The target is a DUF3578 domain-containing protein from Paracoccus: MVHRRAVPSRAEIQALRAGAAVRGLRARRDGGRAAGLTDAPILSPLAAALSLTARRYAFERQRPVTGSAFASFFRRDVAALARALTDRRPERLLVRASTGAPGWASIPWLACFAPHVTRSMRHGLYVVIFIDPVGERIVLSLQHGAADALTRHGATEGRRILRQTAAATRAALAGCGHGFSDAPIVLNSTAALPLGYEAGCALSRVWQADAPDLAGLEDALSRMLDLYRDLVGGG

The starting design is a 72-residue minibinder: MDDLIIDILEAVFEGDKEVQEELRKKVKEFKKQIKDKKTKKKFEERLEIVEDIAKENGLDTDFLDDVKKIVK

A model of the two together, with the target as the first chain:
């Protein structure tokens, strides 16, 4: 019998909320599903939140970003769902989400950084989930940061360098990883930064926001984080 | 981090009535601690998003209805 401690540590609280005790509280689903949707694959909370984001972003961005509950939900709550997953990993990852600033970005994102590599979308290598609001798609990418390359070299030369860097990363992985594409990604934006992101993508997986195979998102994220850790080390 | 919104969302997906009852207690305590209208309104707006996710995924929203009543 383990003695109860007076105050649980922060690590114990996090494990309760993200893993073991929260899993125990989740021991079974209630049988009270709404009619008409019971045949759909069960999405994780993260996948379901990303699906909603991808389907609603174009509509929501027609209102100011300041004070938007939708923007706040993405930046705070979707990031927290992802952090609950990454906190279970042995390596340190910094998780951030953005809808852009000062206005809405054309491509919002949720990123996982190894802090010894980068803490920023601007440079280095990281794992990111882009939202393509035009295509209503969710794009997981092993990604080279584009902004610094574009600023330093301009759009054409910056993208050429990003493509070359992405190709080197793919070569280091000895071809594509299982279940990931080495094809160019499309973010459906002609803005300089999204075009840079497209050029800097080494490996990807893409889902339509309403597709049943989005149920595999967390597994794919975990596998891409494994590839990322293998490439950059745990620090 | 003690963020009730993701606890509530996860509990809706799990559908466990005992977990949901414990979260009702946490929500009641949170309601007592709310000090201003802005904090309350932002929480309610985030709950509406949670409800939309639940409905789009065919999940039972009775627990969410209770949470909304407590915070109101």
């Amino acid at each position: 019998m383990v003695h109860r401690r007076a105050v649980p540590s922060r690590a114990e609280i996090q494990a309760l909320r993200a893993g073991a005790a929260v899993r125990g509280l989740r021991a079974r689903r209630d049988g009270g599903r709404a009619a008409g949707l019971t045949d759909a694959p069960i999405l994780s909370p993260l996948a379901a939140a990303l699906s909603l984001t991808a389907r609603r972003y174009a509509f929501e961005r027609q209102r100011p970003v300041t004070g938007s509950a939708f923007a706040s939900f993405f930046r705070r709550d979707v990031a927290a769902l992802a952090r609950a997953l990454t906190d279970r990993r042995p390596e340190r990852l910094l998780v951030r989400a953005s809808t852009g600033a000062p206005g809405w970005a054309s491509i919002p994102w949720l990123a996982c950084f190894a802090p010894h590599v980068t803490r920023s979308m601007r440079h280095g290598l990281y794992v990111v989930i882009f939202i393509d609001p035009v295509g209503e798609r969710i794009v997981l990418s092993l990604q080279h940061g584009a902004a610094d390359a574009l600023t330093r070299h301009g759009a054409t030369e910056g993208r050429r360098i990003l493509r070359q860097t992405a190709a080197a990363t793919r070569a280091a992985l000895a071809g594509c990883g299982h279940g990931f594409s080495d094809a160019p990604i499309v973010l459906n934006s002609t803005a300089a930064l999204p075009l840079g992101y497209e050029a800097g993508c080494a490996l990807s997986r893409v889902w339509q926001a309403d597709a049943p195979d989005l149920a595999g998102l967390e597994d794919a994220l975990s596998r891409m984080l494994d590839l990322y850790r293998d490439l950059v080390g745990g620090g | 981090m003690d963020d009730l919104i993701i606890d509530i969302l996860e509990a809706v997906f799990e559908g466990d009535k005992e977990v949901q009852e414990e979260l009702r207690k946490k929500v009641k305590e949170f309601k007592k601690q709310i000090k201003d209208k802005k904090t309350k309104k932002k929480f309610e707006e985030r709950l509406e998003i949670v409800e939309d996710i639940a409905k789009e995924n065919g999940l039972d929203t009775d627990f969410l209805d209770d949470v909304k009543k407590i915070v109101k």

The site is mostly helical. The binder's first and third helices cover target Pro45, Ala48, Leu52, Phe73 and Leu81, a hydrophobic patch bordered by Arg55, Arg56, Arg76 and Asp77. All structures and binding outcomes here are computed, not measured. Each round edits the running best, initially the starting design.

Problem: If I6L and I70L were the only differences from the starting design, would predicted binding remain the same?

Solution: No, it would decrease. Binder Ile6 lies against target Asp77, Ala80 and Leu81, whereas leucine keeps only Leu81 as the binder shifts. Position 70 makes no lasting contact either way, so poorer packing at 6 is the likelier cause.

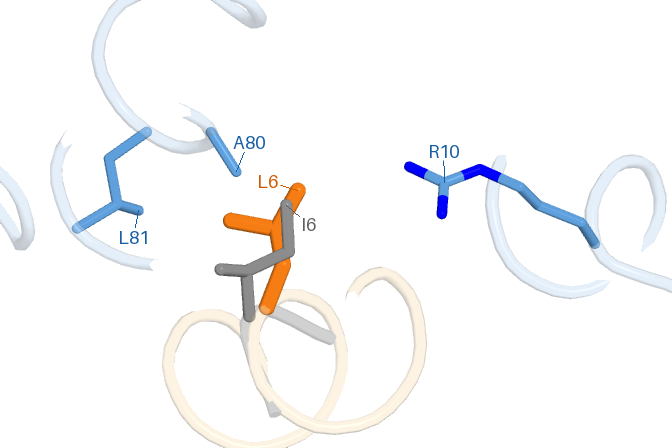
I6L near target Ala80 and Leu81, with the old side chain gray, the new one orange and target residues blue. The close-ups each come from a single predicted structure, whose polar contacts are dashed; a bond that most other predictions lack is treated as absent in the text.

Problem: In the computational model, do F13R and G58Y tighten or loosen the complex?

Solution: They loosen it greatly, leaving no reliable binding position. Binder Phe13 had covered target Ser44, Pro45 and Ala48, a surface that probably suits a ring better than a charge. Replacing the flexible loop residue Gly58, which grazed target Leu37, may also contribute.

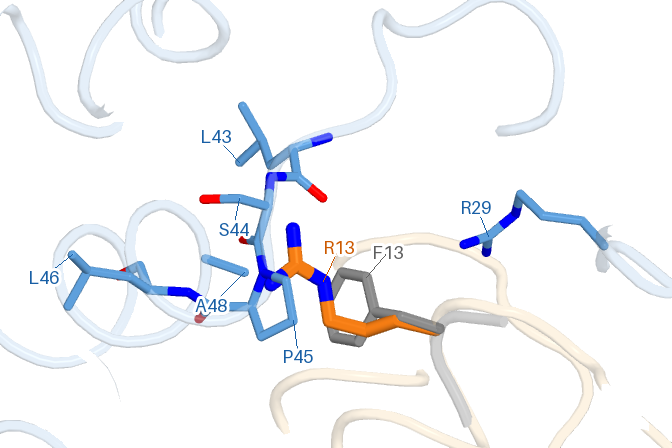
F13R, laid onto the earlier pose, near target Ser44, Pro45 and Ala48.

Problem: Do L9F and R46N compromise predicted binding relative to the running best?

Solution: Yes, severely, and the model cannot place the binder with confidence. Binder Leu9 had rested on target Pro45, while binder Arg46 paired with target Asp77. Extra bulk at 9 or the loss of that charge pair could be responsible.

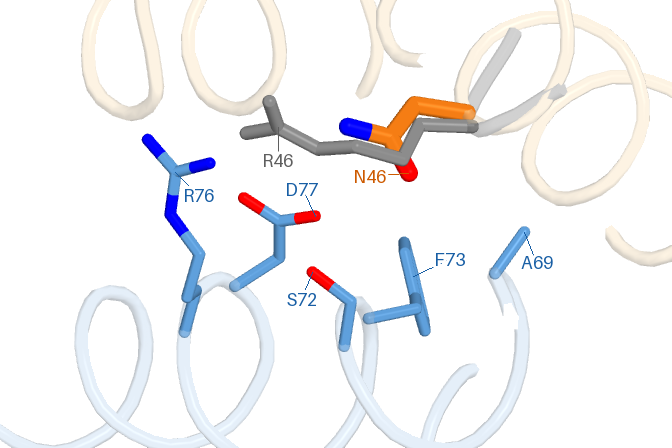
R46N, laid onto the earlier pose, near target Arg76 and Asp77.

Problem: Briefly, what do G15K and V19I do to predicted binding?

Solution: They impair it. Neither position, in a loop and the second helix respectively, holds a contact with the target before or after. The binder shifts and its Ile49 leaves target Leu52, but the contacts offer no clear cause.

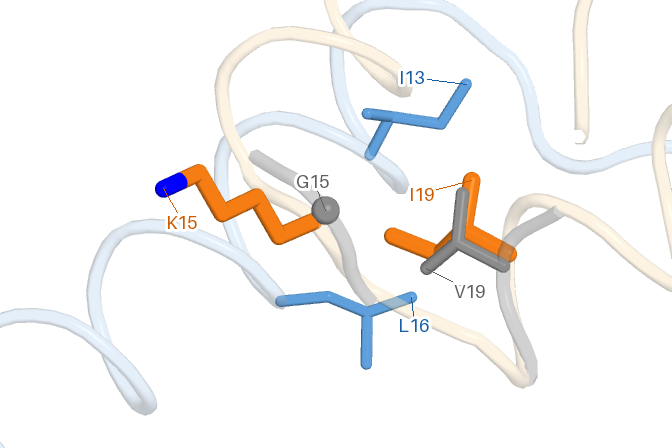
V19I and G15K with target Ile13 and Leu16.

Problem: Evaluate the effect of L9F and D16A on the binder's predicted affinity.

Solution: It decreases sharply. Binder Phe9 keeps target Pro45 and adds Ala49, Phe73 and Leu81, while Ala16 in the loop only brushes the target. However, binder Ile5 loses target Asp77, and binder Glu10 loses target Pro45 and Leu81. Both rounds with L9F fare badly, suggesting that the ring displaces its neighbours.

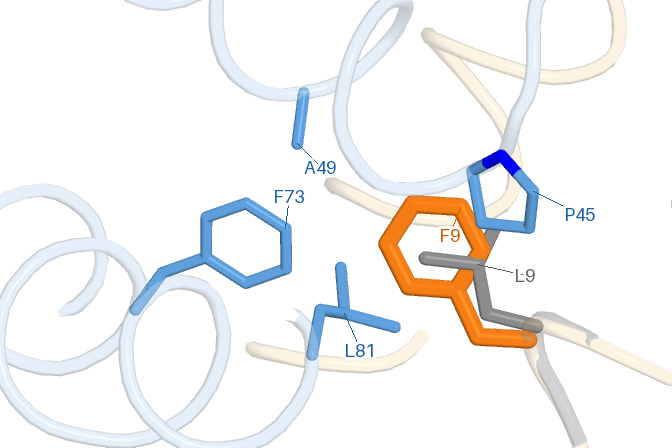
L9F among target Pro45, Ala49, Phe73 and Leu81.

Problem: With E45V and R46Y as the only changes, would predicted binding remain the same?

Solution: Yes, roughly, so neither is kept. Binder Val45 touches target Ala69 as glutamate did. Binder Tyr46 gives up the salt bridge to target Asp77, but escapes the like charge of Arg76, lies against Ala69, Ser72 and Phe73, and hydrogen-bonds to Ser72. These changes may cancel.

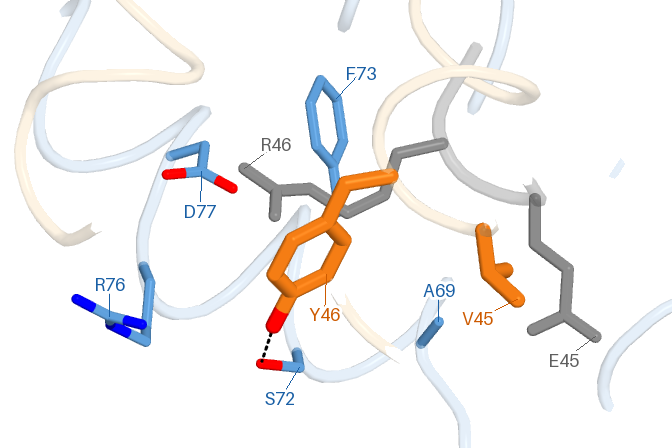
R46Y and E45V beside target Ala69, Ser72 and Phe73.

Problem: Do E14Y and E56D tighten or loosen the modelled complex?

Solution: They tighten it, and both enter the running best. Binder Glu14 had no stable contact, whereas tyrosine settles on target Pro45, and aromatic rings often pack well against proline. Binder Asp56 keeps the salt bridge to target Arg55 but loses the one to Arg56. The new packing is a plausible explanation, though neither edit is tested alone.

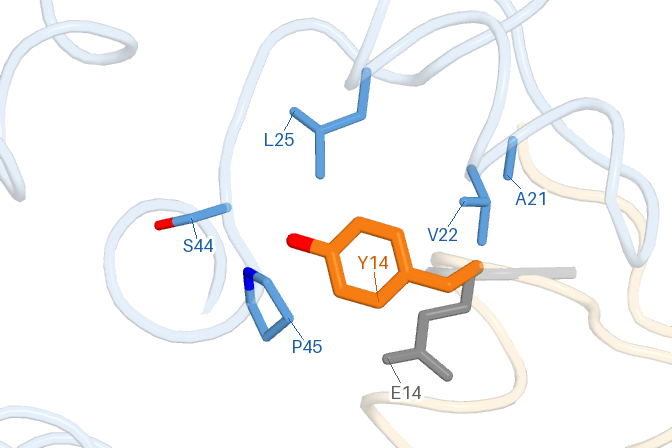
E14Y near target Ser44 and Pro45.

Problem: Do F13D and D16N compromise predicted binding?

Solution: Yes, they do. The binder adopts a different pose, in which its Asp13 merely grazes target Arg122, and position 16 stays off the interface. Phe13's cover of target Ser44, Pro45 and Ala48 is gone, again suggesting that a charge is a poor substitute.

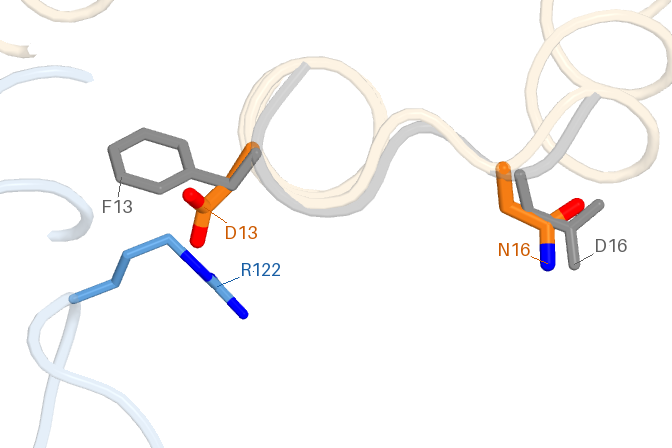
F13D and D16N with target Arg122.

Problem: In short, how do I5V and I6R affect predicted binding?

Solution: They improve it greatly, and both are carried forward. Binder Val5 still touches target Asp77. Binder Arg6 loses that residue but keeps target Ala80 and Leu81, and adds a hydrogen bond to Ala80's backbone. Arginine can pack with its long stem while its tip donates hydrogen bonds, which may suit this spot. Binder Ile49 also gains target Phe70.

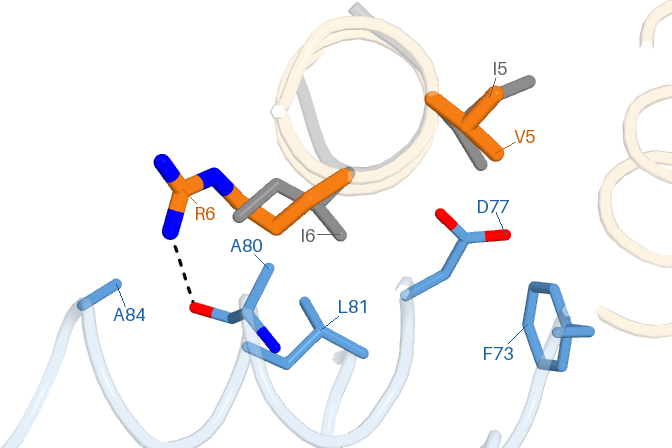
I6R and I5V beside target Asp77, Ala80 and Leu81.

Problem: Assess the effect of R6L and D56S on predicted affinity.

Solution: It decreases. Binder Leu6 touches target Asp77 and Leu81 but cannot hydrogen-bond to Ala80 through its side chain. Binder Ser56 reduces the salt bridge with target Arg55 to a hydrogen bond. Either loss could matter, and the binder's Val5 and Glu10 also lose their packing.

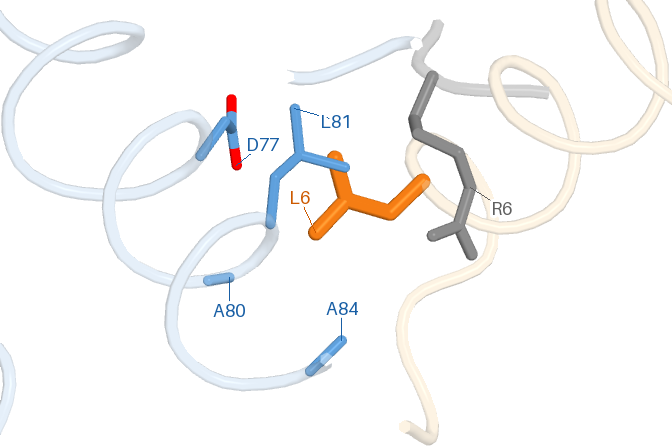
R6L near target Asp77, Ala80 and Leu81.

Problem: If only E10R and R46K were introduced, would predicted binding remain the same?

Solution: No, it would increase, and both join the running best. Binder Arg10 lies on target Pro45 and Leu81, as glutamate did. Binder Lys46 keeps the salt bridge to target Asp77, gains packing and a hydrogen bond with Ser72, and no longer sits close to Arg76, perhaps easing repulsion. Binder Arg6 now also reaches target Ala84.

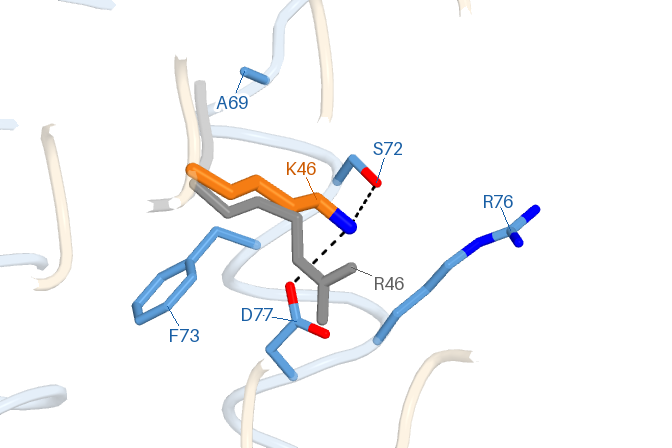
R46K beside target Ser72, Arg76 and Asp77.

Problem: In the model, do Y14K and I53W tighten or loosen the complex?

Solution: They loosen it drastically, and no dependable pose emerges. Binder Ile53 had nestled among target Ala48, Ala49, Leu52 and Phe73, where tryptophan is probably too large. Removing binder Tyr14's ring from target Pro45 may add to the damage.

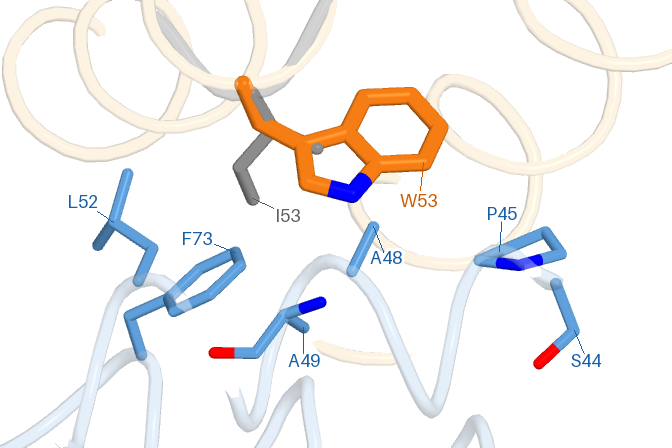
I53W, laid onto the earlier pose, among target Ala48, Ala49, Leu52 and Phe73.

Problem: Do R10E and E18S compromise predicted binding relative to the running best?

Solution: No, they about match it, and are not adopted. Binder position 10 touches target Pro45 and Leu81 with either charge, and position 18 has no lasting contact. Since undoing E10R costs nothing evident, Lys46 probably supplied the earlier gain.

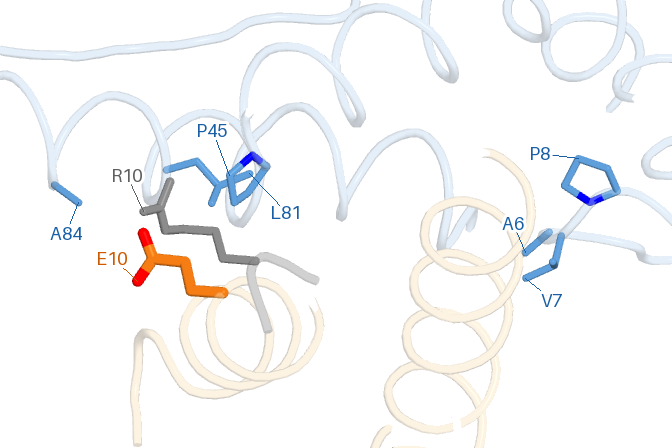
R10E near target Pro45 and Leu81.

Problem: Briefly, what do I53F and D60T mean for predicted binding?

Solution: They impair it badly. Binder Phe53 keeps target Ala48 and Ala49 but loses Leu52 and Phe73. In the binder's loop, Thr60 forfeits Asp60's salt bridge to target Arg33, and binder Arg6 loses its hydrogen bond to target Ala80 as the pose shifts. Both aromatic edits at 53 accompany large losses, suggesting a tight space, although neither is isolated.

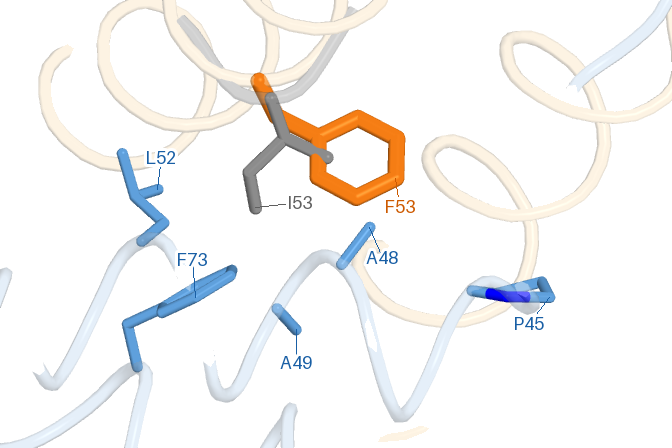
I53F among target Ala48, Ala49, Leu52 and Phe73.

Problem: Evaluate the effect of V5I and R10E on predicted affinity.

Solution: There is no discernible effect, and the running best stands. Binder position 5 now touches target Phe73 and Asp77 with either side chain, and position 10 keeps target Pro45 and Leu81. Because isoleucine serves about as well as valine, the large gain from I5V and I6R most likely came from Arg6.

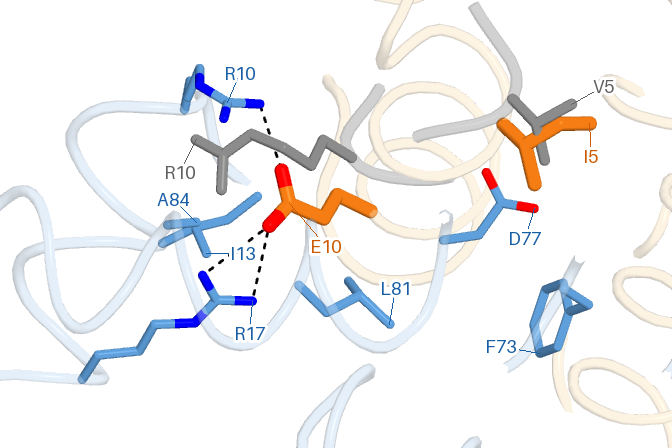
R10E and V5I near target Phe73, Asp77 and Leu81.

Problem: Were K17R and L59F the only changes, would predicted binding remain the same?

Solution: Yes, approximately, so they are left behind. Binder position 17 stays off the interface, and Phe59 loses only leucine's faint touch on target Arg29. Elsewhere, binder Asp2 gains a salt bridge to target Arg76 while binder Lys46 nears that same positive charge, effects that may offset each other.

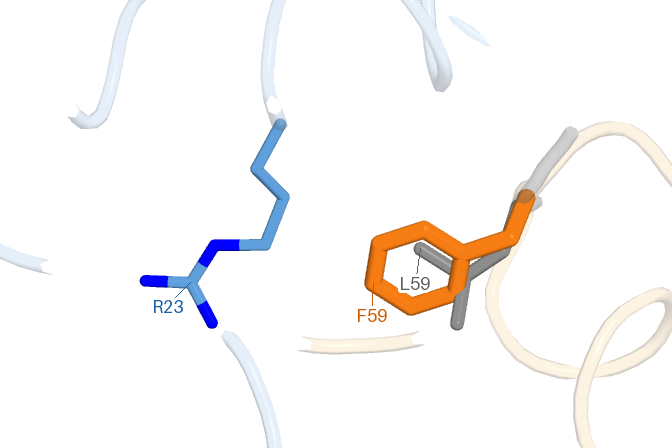
L59F with target Arg23.

Problem: Do F13W and E18K tighten or loosen the computed complex?

Solution: Neither; it is essentially unchanged, and the edits are not kept. Binder Trp13 retains target Ser44, Pro45 and Ala48, adds Pro41 and hydrogen-bonds to the backbone of Leu43. Binder position 18 remains out of contact. Position 13 seems to have room for a larger ring, though the extra contacts bring no evident benefit.

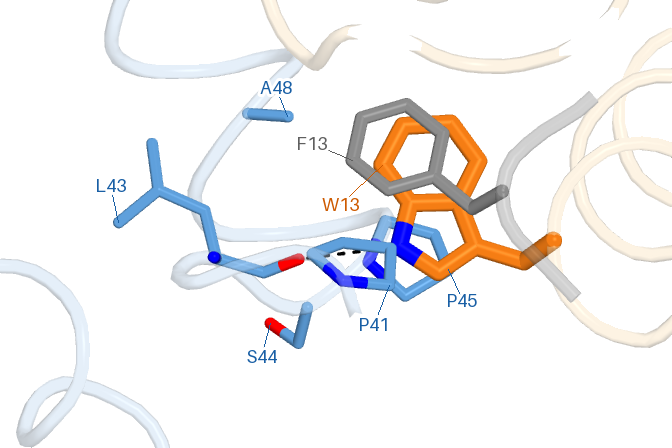
F13W beside target Pro41, Leu43, Ser44, Pro45 and Ala48.

Problem: Do K17R and N57P compromise predicted binding?

Solution: Yes, they do. Binder Asn57 had lightly touched target Leu43 and Ala48, whereas proline only grazes target Val22 in a shifted pose. K17R again makes no lasting contact and was tolerated earlier, so suspicion falls on proline, which lacks a backbone hydrogen-bond donor and may distort the end of the third helix.

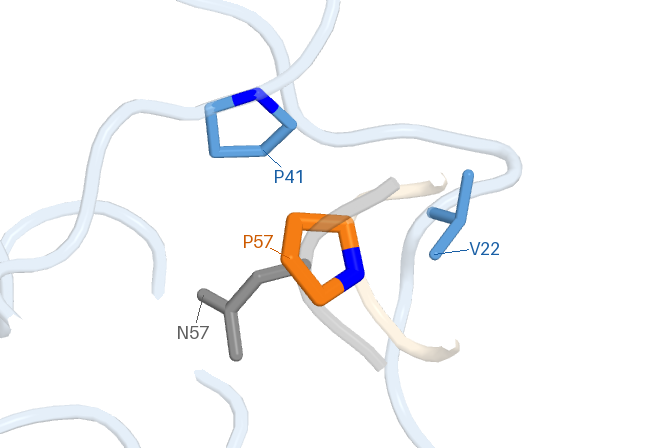
N57P with target Val22 and Pro41.

The best design overall carries I5V, I6R, E10R, E14Y, R46K and E56D. It has a confidently modelled interface and is predicted to bind far better than the start: MDDLVRDILRAVFYGDKEVQEELRKKVKEFKKQIKDKKTKKKFEEKLEIVEDIAKDNGLDTDFLDDVKKIVK

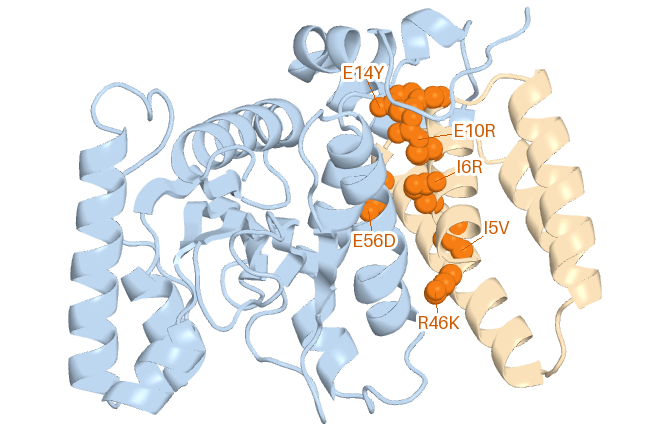
The final complex, with the target pale blue, the binder pale orange and side chains that differ from the start as orange spheres.

For this target, the predictions favor a closely fitted hydrophobic centre with polar contacts around it. On the binder's first helix, that means arginine at 6 for target Ala80 and Leu81, and leucine at 9 with aromatic rings at 13 and 14 around target Pro45. Position 5 accepts valine or isoleucine, and position 10 accepts arginine or glutamate.

On the third helix, the predictions favor lysine at 46 between target Ser72 and Asp77, and isoleucine at 49 and 53 against target Phe73 and its neighbours. The best design also keeps aspartates at 52, 56 and 60, facing target Arg56, Arg55 and Arg33 respectively.

The choices to avoid, each inferred from paired edits, are leucine at 6, phenylalanine at 9, a charge at 13, a large ring at 53 and proline at 57. Extra contacts alone do not raise predicted affinity here, so a new side chain should be judged by what its neighbours lose as well as by what it gains.